Side chain swaps in a nanobody against an RNA polymerase alpha C-terminal domain protein

The starting design was a nanobody of 116 residues, modelled with its three CDR loops against a helix and a nearby loop of its target, an RNA polymerase alpha subunit C-terminal domain-containing protein from a Candidatus Rokubacteria bacterium. All structures and binding outcomes here are computational predictions, not experimental measurements. Residues are numbered sequentially along each chain, without an antibody numbering scheme.

Target sequence: MTTGAPEEDEEAEVASSEAYLREALGKTLEELALPARAINALKGADMHVVADLVQKSETDLVDVKNLGEKSIDEIKAALATLGLSLGMRIDPNVLGALGRGIAGELR

Starting nanobody: QVQLQESGGGLVQAGGSLRLSCAASGNTSNILEMGWYRQAPGKEREFVAGIVLVKIRYADSVKGRFTISRDNAKNTVYLQMNSLKPEDTAVYYCAAILISTMKRYWGQGTQVTVSS

Predicted complex (target, then binder):
């Protein structure tokens, strides 16, 4: 016996939520409320947009040169203001869309 | 691969209040959206309220009467329903979208019945 679950996803509504996600992930690190020292350390580790940052775990950030424990706490707080966190696994189609837009924009 | 557990439904008189809860477990670190839908007998499921990242949205029919909130420490969203009307009678479903799949996942639903 199966319980009545919704059959089809609501494509238009999911697409609207995806657009909010892409906007947040596409922000530059300068758009975060972080000290310049933290932003520079992240850039030194080849991170440039929020999408790069959220895919790193907290343990990954421990290995970033010139990034102390207080800065990691500040990073987590800044991401939380966007509803995001560290260690996120992001759908490849979302990342693909950002890669195309981000590459064209950052050149 | 997220599990959603609703609670708080029941029978209430018109004008009354109820508070629904939805606890998420499993892959909770990748939630893009959590929210509430409802389905009345013979009607299609409709959106009620949701939180997408930090943005909150409400259906027009519930604005000013319902309030959605989230407790991140408990991975739980709440729906405070005030000034309830018979037309609010429905099964209320918690839903979540995961960033890792971009698919919506559903709870089992909780019945809300508003008597006149």
């Amino acid at each position: 016996m199966t319980t009545g679950a919704p059959e089809e996803d609501e494509e238009a509504e999911v697409a609207s939520s995806e657009a909010y996600l892409r906007e947040a992930l596409g922000k530059t690190l300068e758009e975060l409320a972080l000290p310049a020292r933290a932003i520079n350390a992240l850039k030194g580790a080849d991170m440039h947009v929020v999408a790069d940052l959220v895919q790193k775990s907290e343990t990954d950030l421990v290995d970033v040169k010139n990034l102390g424990e207080k800065s990691i706490d500040e990073i987590k707080a800044a991401l939380a203001t966007l509803g995001l966190s560290l260690g996120m696994r992001i759908d490849p189609n979302v990342l693909g869309a950002l890669g195309r837009g981000i590459a064209g924009e950052l050149r | 691969q997220v599990q959603l557990q609703e609670s708080g439904g029941g029978l209430v008189q018109a004008g009354g209040s109820l508070r629904l809860s939805c606890a998420a477990s499993g892959n909770t670190s990748n939630i893009l959206e959590m929210g509430w839908y409802r389905q009345a007998p013979g009607k299609e499921r409709e959106f009620v309220a949701g939180i997408v990242l930090v943005k909150i949205r409400y259906a027009d029919s519930v604005k000013g009467r319902f309030t959605i909130s989230r407790d991140n420490a408990k991975n739980t969203v709440y729906l405070q329903m005030n000034s309830l009307k018979p037309e609010d009678t429905a099964v209320y479903y918690c839903a979540a979208i995961l960033i890792s799949t971009m698919k919506r996942y559903w709870g089992q639903g909780t019945q809300v019945t508003v008597s006149s």

The target's helix presented acidic E13 and E18 alongside V14, S17, Y20 and L21, and it was met by the binder's L32 and E33 in CDR1, V52, K55 and R57 in CDR2, and I97 and M102 in CDR3. The target's loop from G83 to D91 was met by the binder's N30, L53, I99 and S100. Each step made one swap in the best design so far and was compared with that design.

The first step, I97F in CDR3, was strongly disfavored by the calculation. The isoleucine had rested against the target's V14, but with phenylalanine the model could not place the nanobody reliably. A broad, rigid ring probably needed more room than this spot on the helix offered.

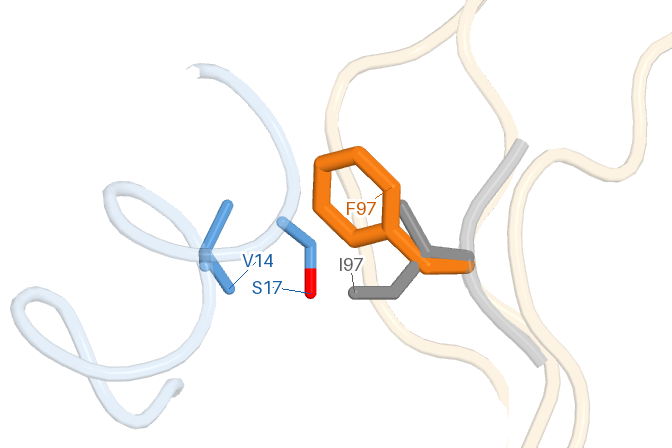
I97F laid onto the earlier pose near V14 and S17, with the old side chain gray, the new one orange and target residues blue. Each close-up shows one of several predicted models, with close polar atoms joined by dashes; the text follows the consensus of the predictions, so the two can differ.

L53M, in CDR2, was predicted to be harmful. Leucine had touched the target's G83, whereas methionine lay against Y20, L21 and L84. Those look like good partners for a nonpolar chain, so the contacts do not explain the result. One possibility is that flexible methionine pays more to be held still than branched leucine does.

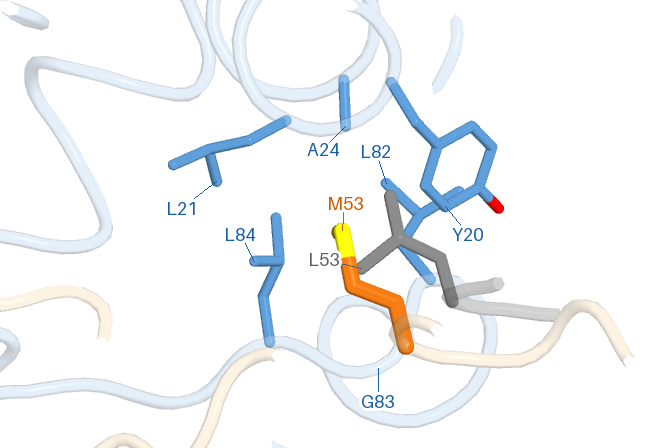
L53M with target residues Y20, L21, G83 and L84.

The calculation heavily disfavored M102P in CDR3. Methionine had spanned the target's E18, D91 and V94, bridging helix and loop, and the proline variant had no dependable binding position. Proline is short and also restricts the backbone, so either lost reach or a distorted CDR3 could have been responsible.

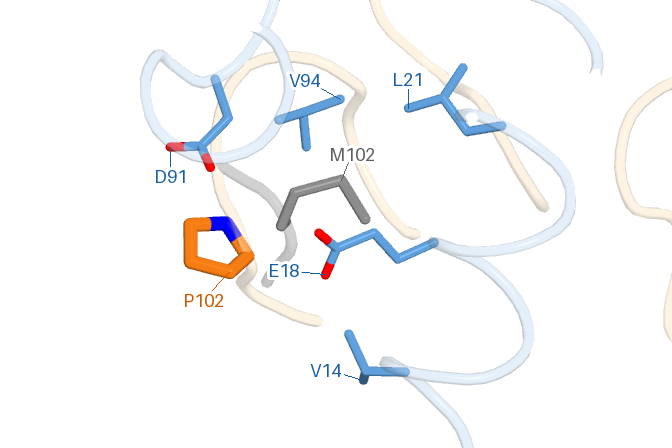
M102P laid onto the earlier pose, with target residues E18, D91 and V94.

I99L, which only moved a branch point in a CDR3 side chain, was disfavored as well. Isoleucine had contacted the target's L21, M88 and I90. Leucine kept L21, M88 and the backbone hydrogen bond with D91 but left I90, while the binder's N30 came against R89. These small changes give no firm reason for the outcome, though the two isomers may suit the loop's shape differently.

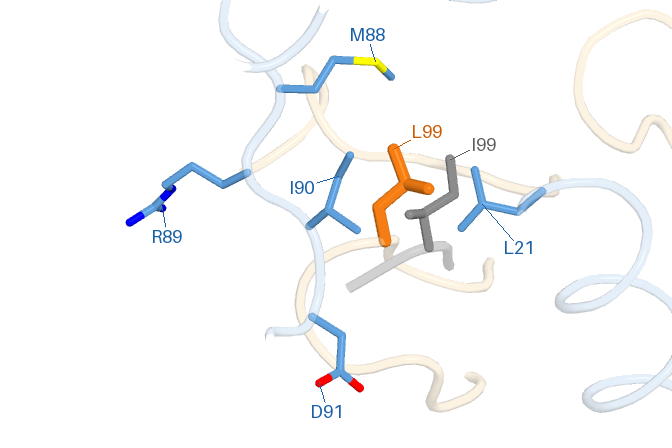
I99L among target residues L21, M88, I90 and D91.

Next came V52N in CDR2, predicted to be very harmful. Valine had nestled against the target's S17 and Y20, and without it the modelled complex became uncertain. An amide needs hydrogen bond partners when it leaves water, so asparagine was probably a poor match for a site that a small nonpolar group had covered.

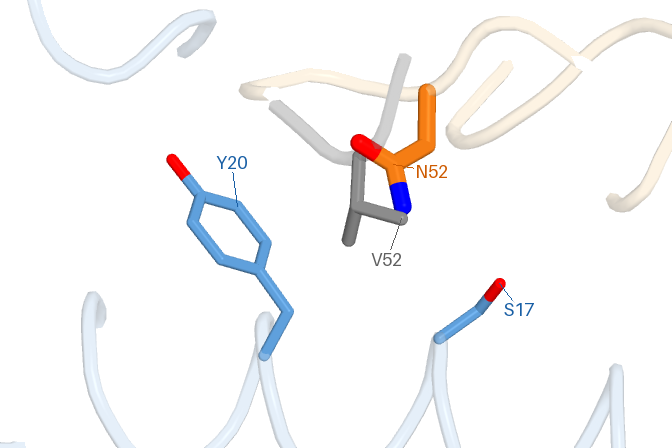
V52N beside target residues S17 and Y20.

M102A was strongly disfavored by the calculation, and it yielded no trustworthy arrangement of the two proteins. Alanine lacks proline's backbone constraint but is also too short to cover the target's E18, D91 and V94. Taken together, the two swaps suggested that the methionine side chain itself mattered.

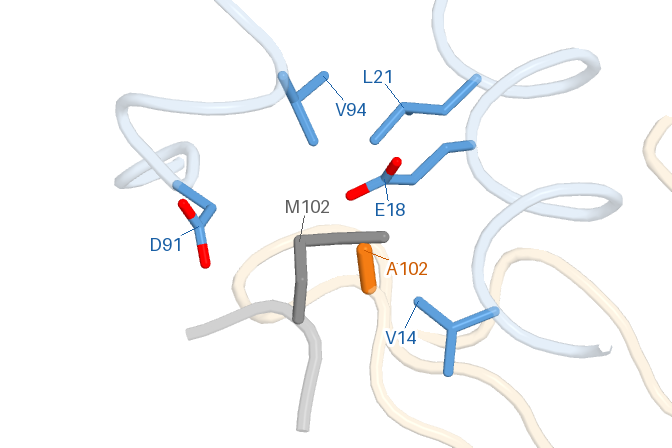
M102A with target residues E18, D91 and V94.

For K55G in CDR2, the prediction was of considerable harm. Lysine had leaned on the target's Y20, a reminder that its long carbon stem can serve as a nonpolar surface. The glycine variant could not be positioned with confidence. It may have suffered from uncovering the tyrosine, loosening CDR2 or removing a positive charge near an acidic target.

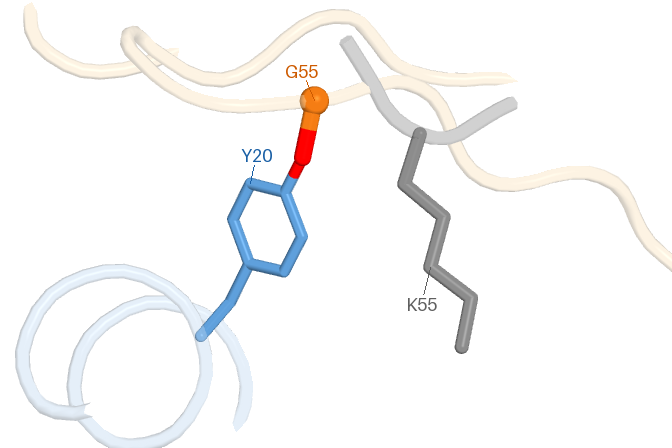
K55G next to the target's Y20.

E33K, a charge reversal in CDR1, was favored by the calculation. Glutamate had hydrogen bonded to the target's S17, but it had also sat close to the negative charge of E13. Lysine gave up that hydrogen bond, lay along E13 and formed a salt bridge with it. The nanobody shifted, bringing its I97 against the target's E13 and its M102 against V14, while its R104 made a backbone hydrogen bond to E10. Turning repulsion into attraction was the likely source of the gain. The K33 variant became the best design so far.

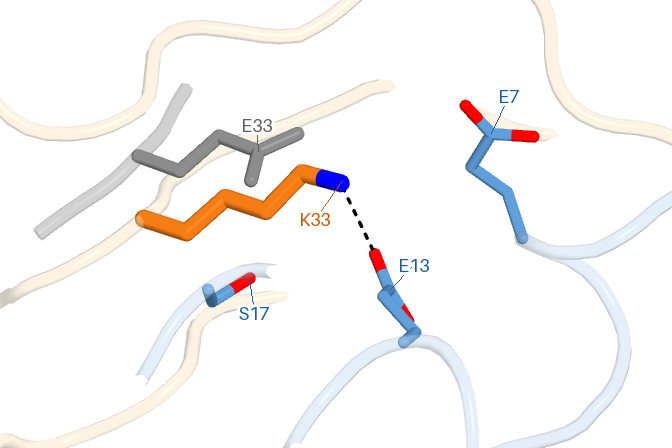
E33K with target residues E7, E13 and S17.

At the neighboring position, L32S was predicted to be highly harmful. Leucine had covered the target's S17 and L21, and with serine the model settled on no reliable complex. A small hydroxyl side chain presumably could not replace the contact between the two leucines.

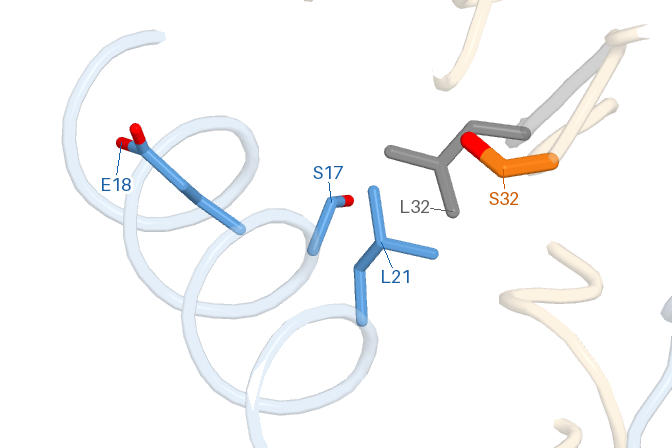
L32S facing target residues S17, E18 and L21.

The calculation strongly favored I99P in CDR3. Proline retained the contact with the target's M88 and the backbone hydrogen bond with D91, but let go of L21 and I90. Elsewhere, the binder's N30 gained hydrogen bonds to the target's S85 and the backbone of G83, and R104 lost its bond to E10. Since proline also left I90, that lost contact alone was unlikely to explain the earlier leucine result. The ring may have held CDR3 in a shape suited to the target's loop, letting CDR1 settle too. P99 was carried forward with K33 in the best design so far.

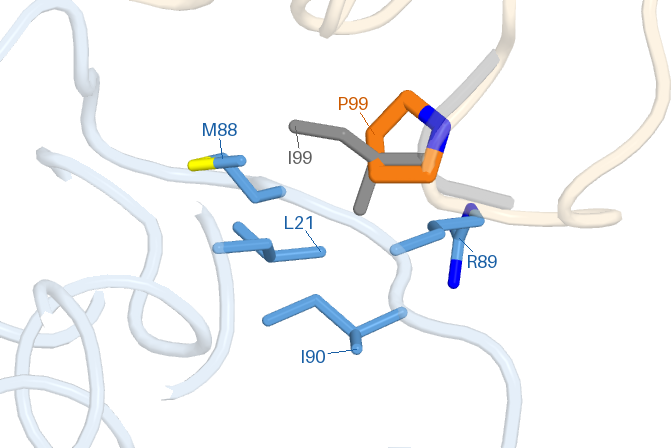
I99P with target residues L21, M88, R89 and I90.

N30D, in CDR1, was predicted to be harmful. Aspartate preserved asparagine's hydrogen bond to the target's S85 and its contact with M88, but lost the bond to the G83 backbone, and the binder's P99 came away from M88. Asparagine can donate a hydrogen bond to a backbone carbonyl and charged aspartate cannot, which plausibly accounts for the difference.

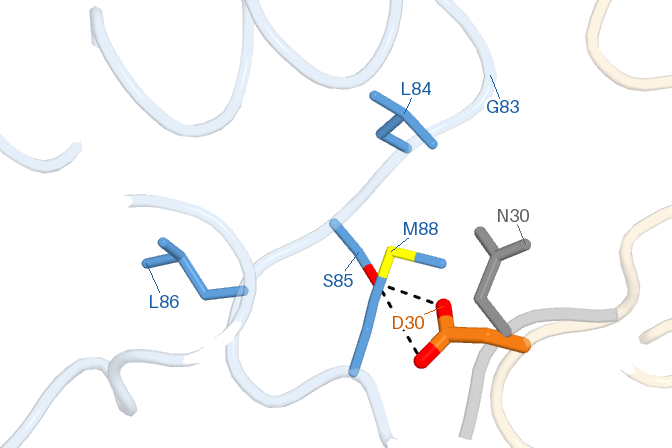
N30D beside target residues G83, S85 and M88.

L53S was disfavored by a wide margin. In the best design so far, leucine touched the target's Y20 and G83. Serine instead hydrogen bonded to Y20 and the backbone of T81. The binder's S100 added a backbone bond with D91 and its M102 reached S17, but K33 and Y37 lost the hold they had by then on the target's E7. The new polar contacts apparently did not repay these losses. With methionine also disfavored, leucine's particular shape seemed to matter here.

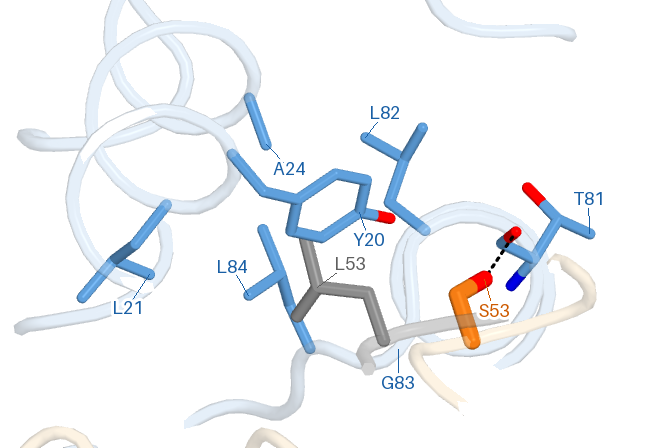
L53S with target residues Y20, T81 and G83.

T101F, in CDR3, was predicted to do substantial harm. Threonine had only grazed the target's D91, yet the phenylalanine variant had no credible placement. So light a contact explains little, although a large ring might have crowded the loop or sat badly beside the aspartate.

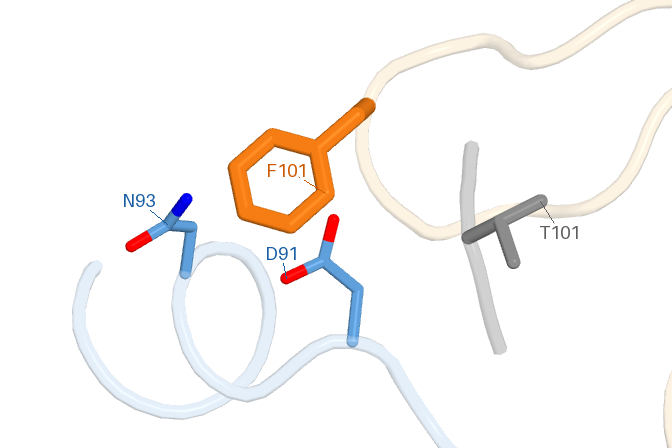
T101F laid onto the earlier pose near target residues D91 and N93.

The calculation also strongly disfavored T101I, again leaving the complex poorly defined. Isoleucine branches as threonine does but is a little larger and lacks the hydroxyl. Both results would fit a need for a small or polar residue near the target's D91, without telling those needs apart.

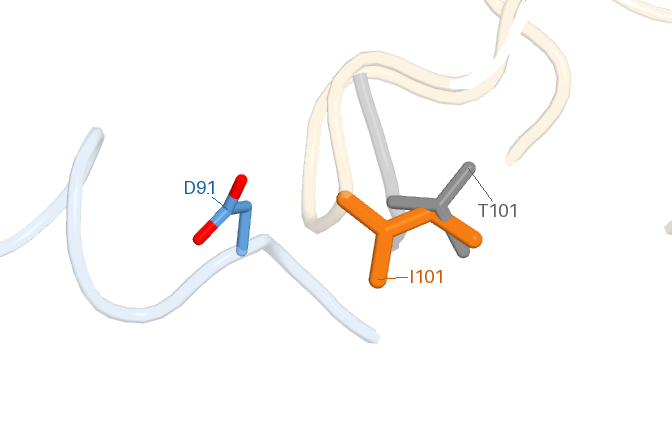
T101I laid onto the earlier pose beside the target's D91.

M102T was predicted to be very harmful. Methionine now stretched across the target's V14, E18, D91 and V94, and threonine gave no convincing complex. Proline, alanine and threonine differ in chemistry but are all shorter than methionine, which pointed to reach as the likely requirement.

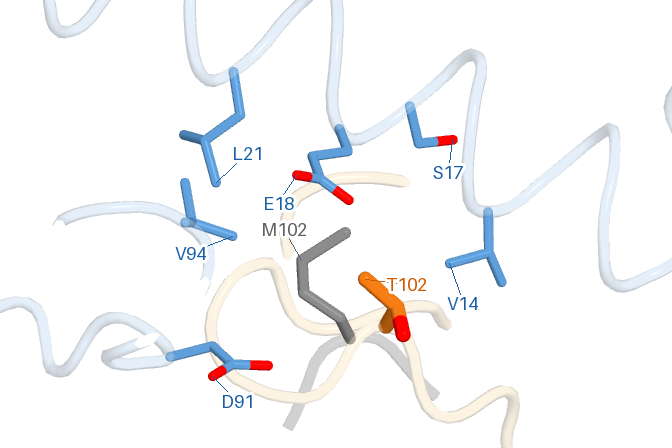
M102T laid onto the earlier pose, with target residues V14, E18, D91 and V94.

S100G, in CDR3, was heavily disfavored by the calculation. Serine had rested against the target's R89 and shared a backbone hydrogen bond with it, whereas the glycine variant could not be placed dependably. Glycine can make the same backbone bond in principle, so added flexibility or the missing side chain contact was the more probable cause.

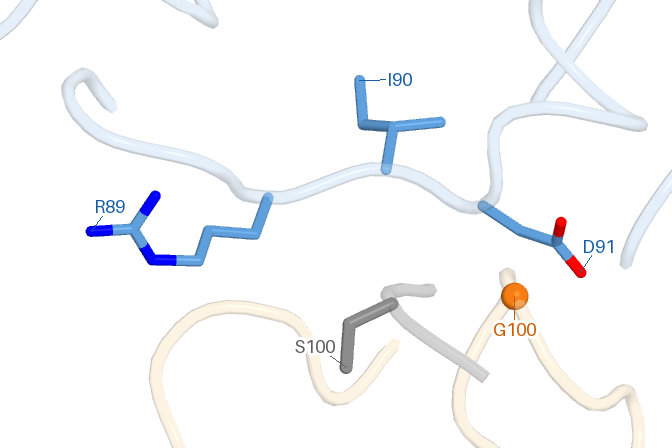
S100G laid onto the earlier pose along target residues R89, I90 and D91.

The best design overall carried E33K and I99P. The calculation favored it strongly over the starting design and modelled its interface with confidence.

Final nanobody: QVQLQESGGGLVQAGGSLRLSCAASGNTSNILKMGWYRQAPGKEREFVAGIVLVKIRYADSVKGRFTISRDNAKNTVYLQMNSLKPEDTAVYYCAAILPSTMKRYWGQGTQVTVSS

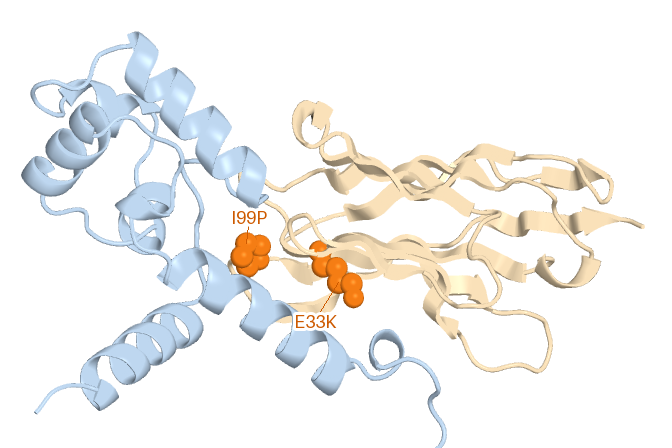
The whole final complex, with the target pale blue, the binder pale orange and the side chains changed by E33K and I99P as orange spheres.

For the acidic beginning of this target, the predictions favor positive charge on the binder. K33 formed salt bridges with the target's E7 and E13, supported by R57 at E7 and R104 at E13, although only position 33 was varied. Further along the helix, over the target's V14, S17, Y20 and L21, they favor nonpolar surfaces of fitting size: the binder's L32, V52, L53 and I97, the stem of K55, and a long M102 reaching across to D91 and V94.

Along the target's loop, the predictions favor a hydrogen bond donor such as N30 near G83, and a CDR3 that pairs backbone to backbone with R89 and D91, using proline at 99, serine at 100 and threonine at 101. They argue against acidic residues at binder positions 30 and 33, shorter or more polar replacements for the nonpolar contacts, glycine at 55 or 100, an aromatic ring at 97, and larger nonpolar side chains at 101.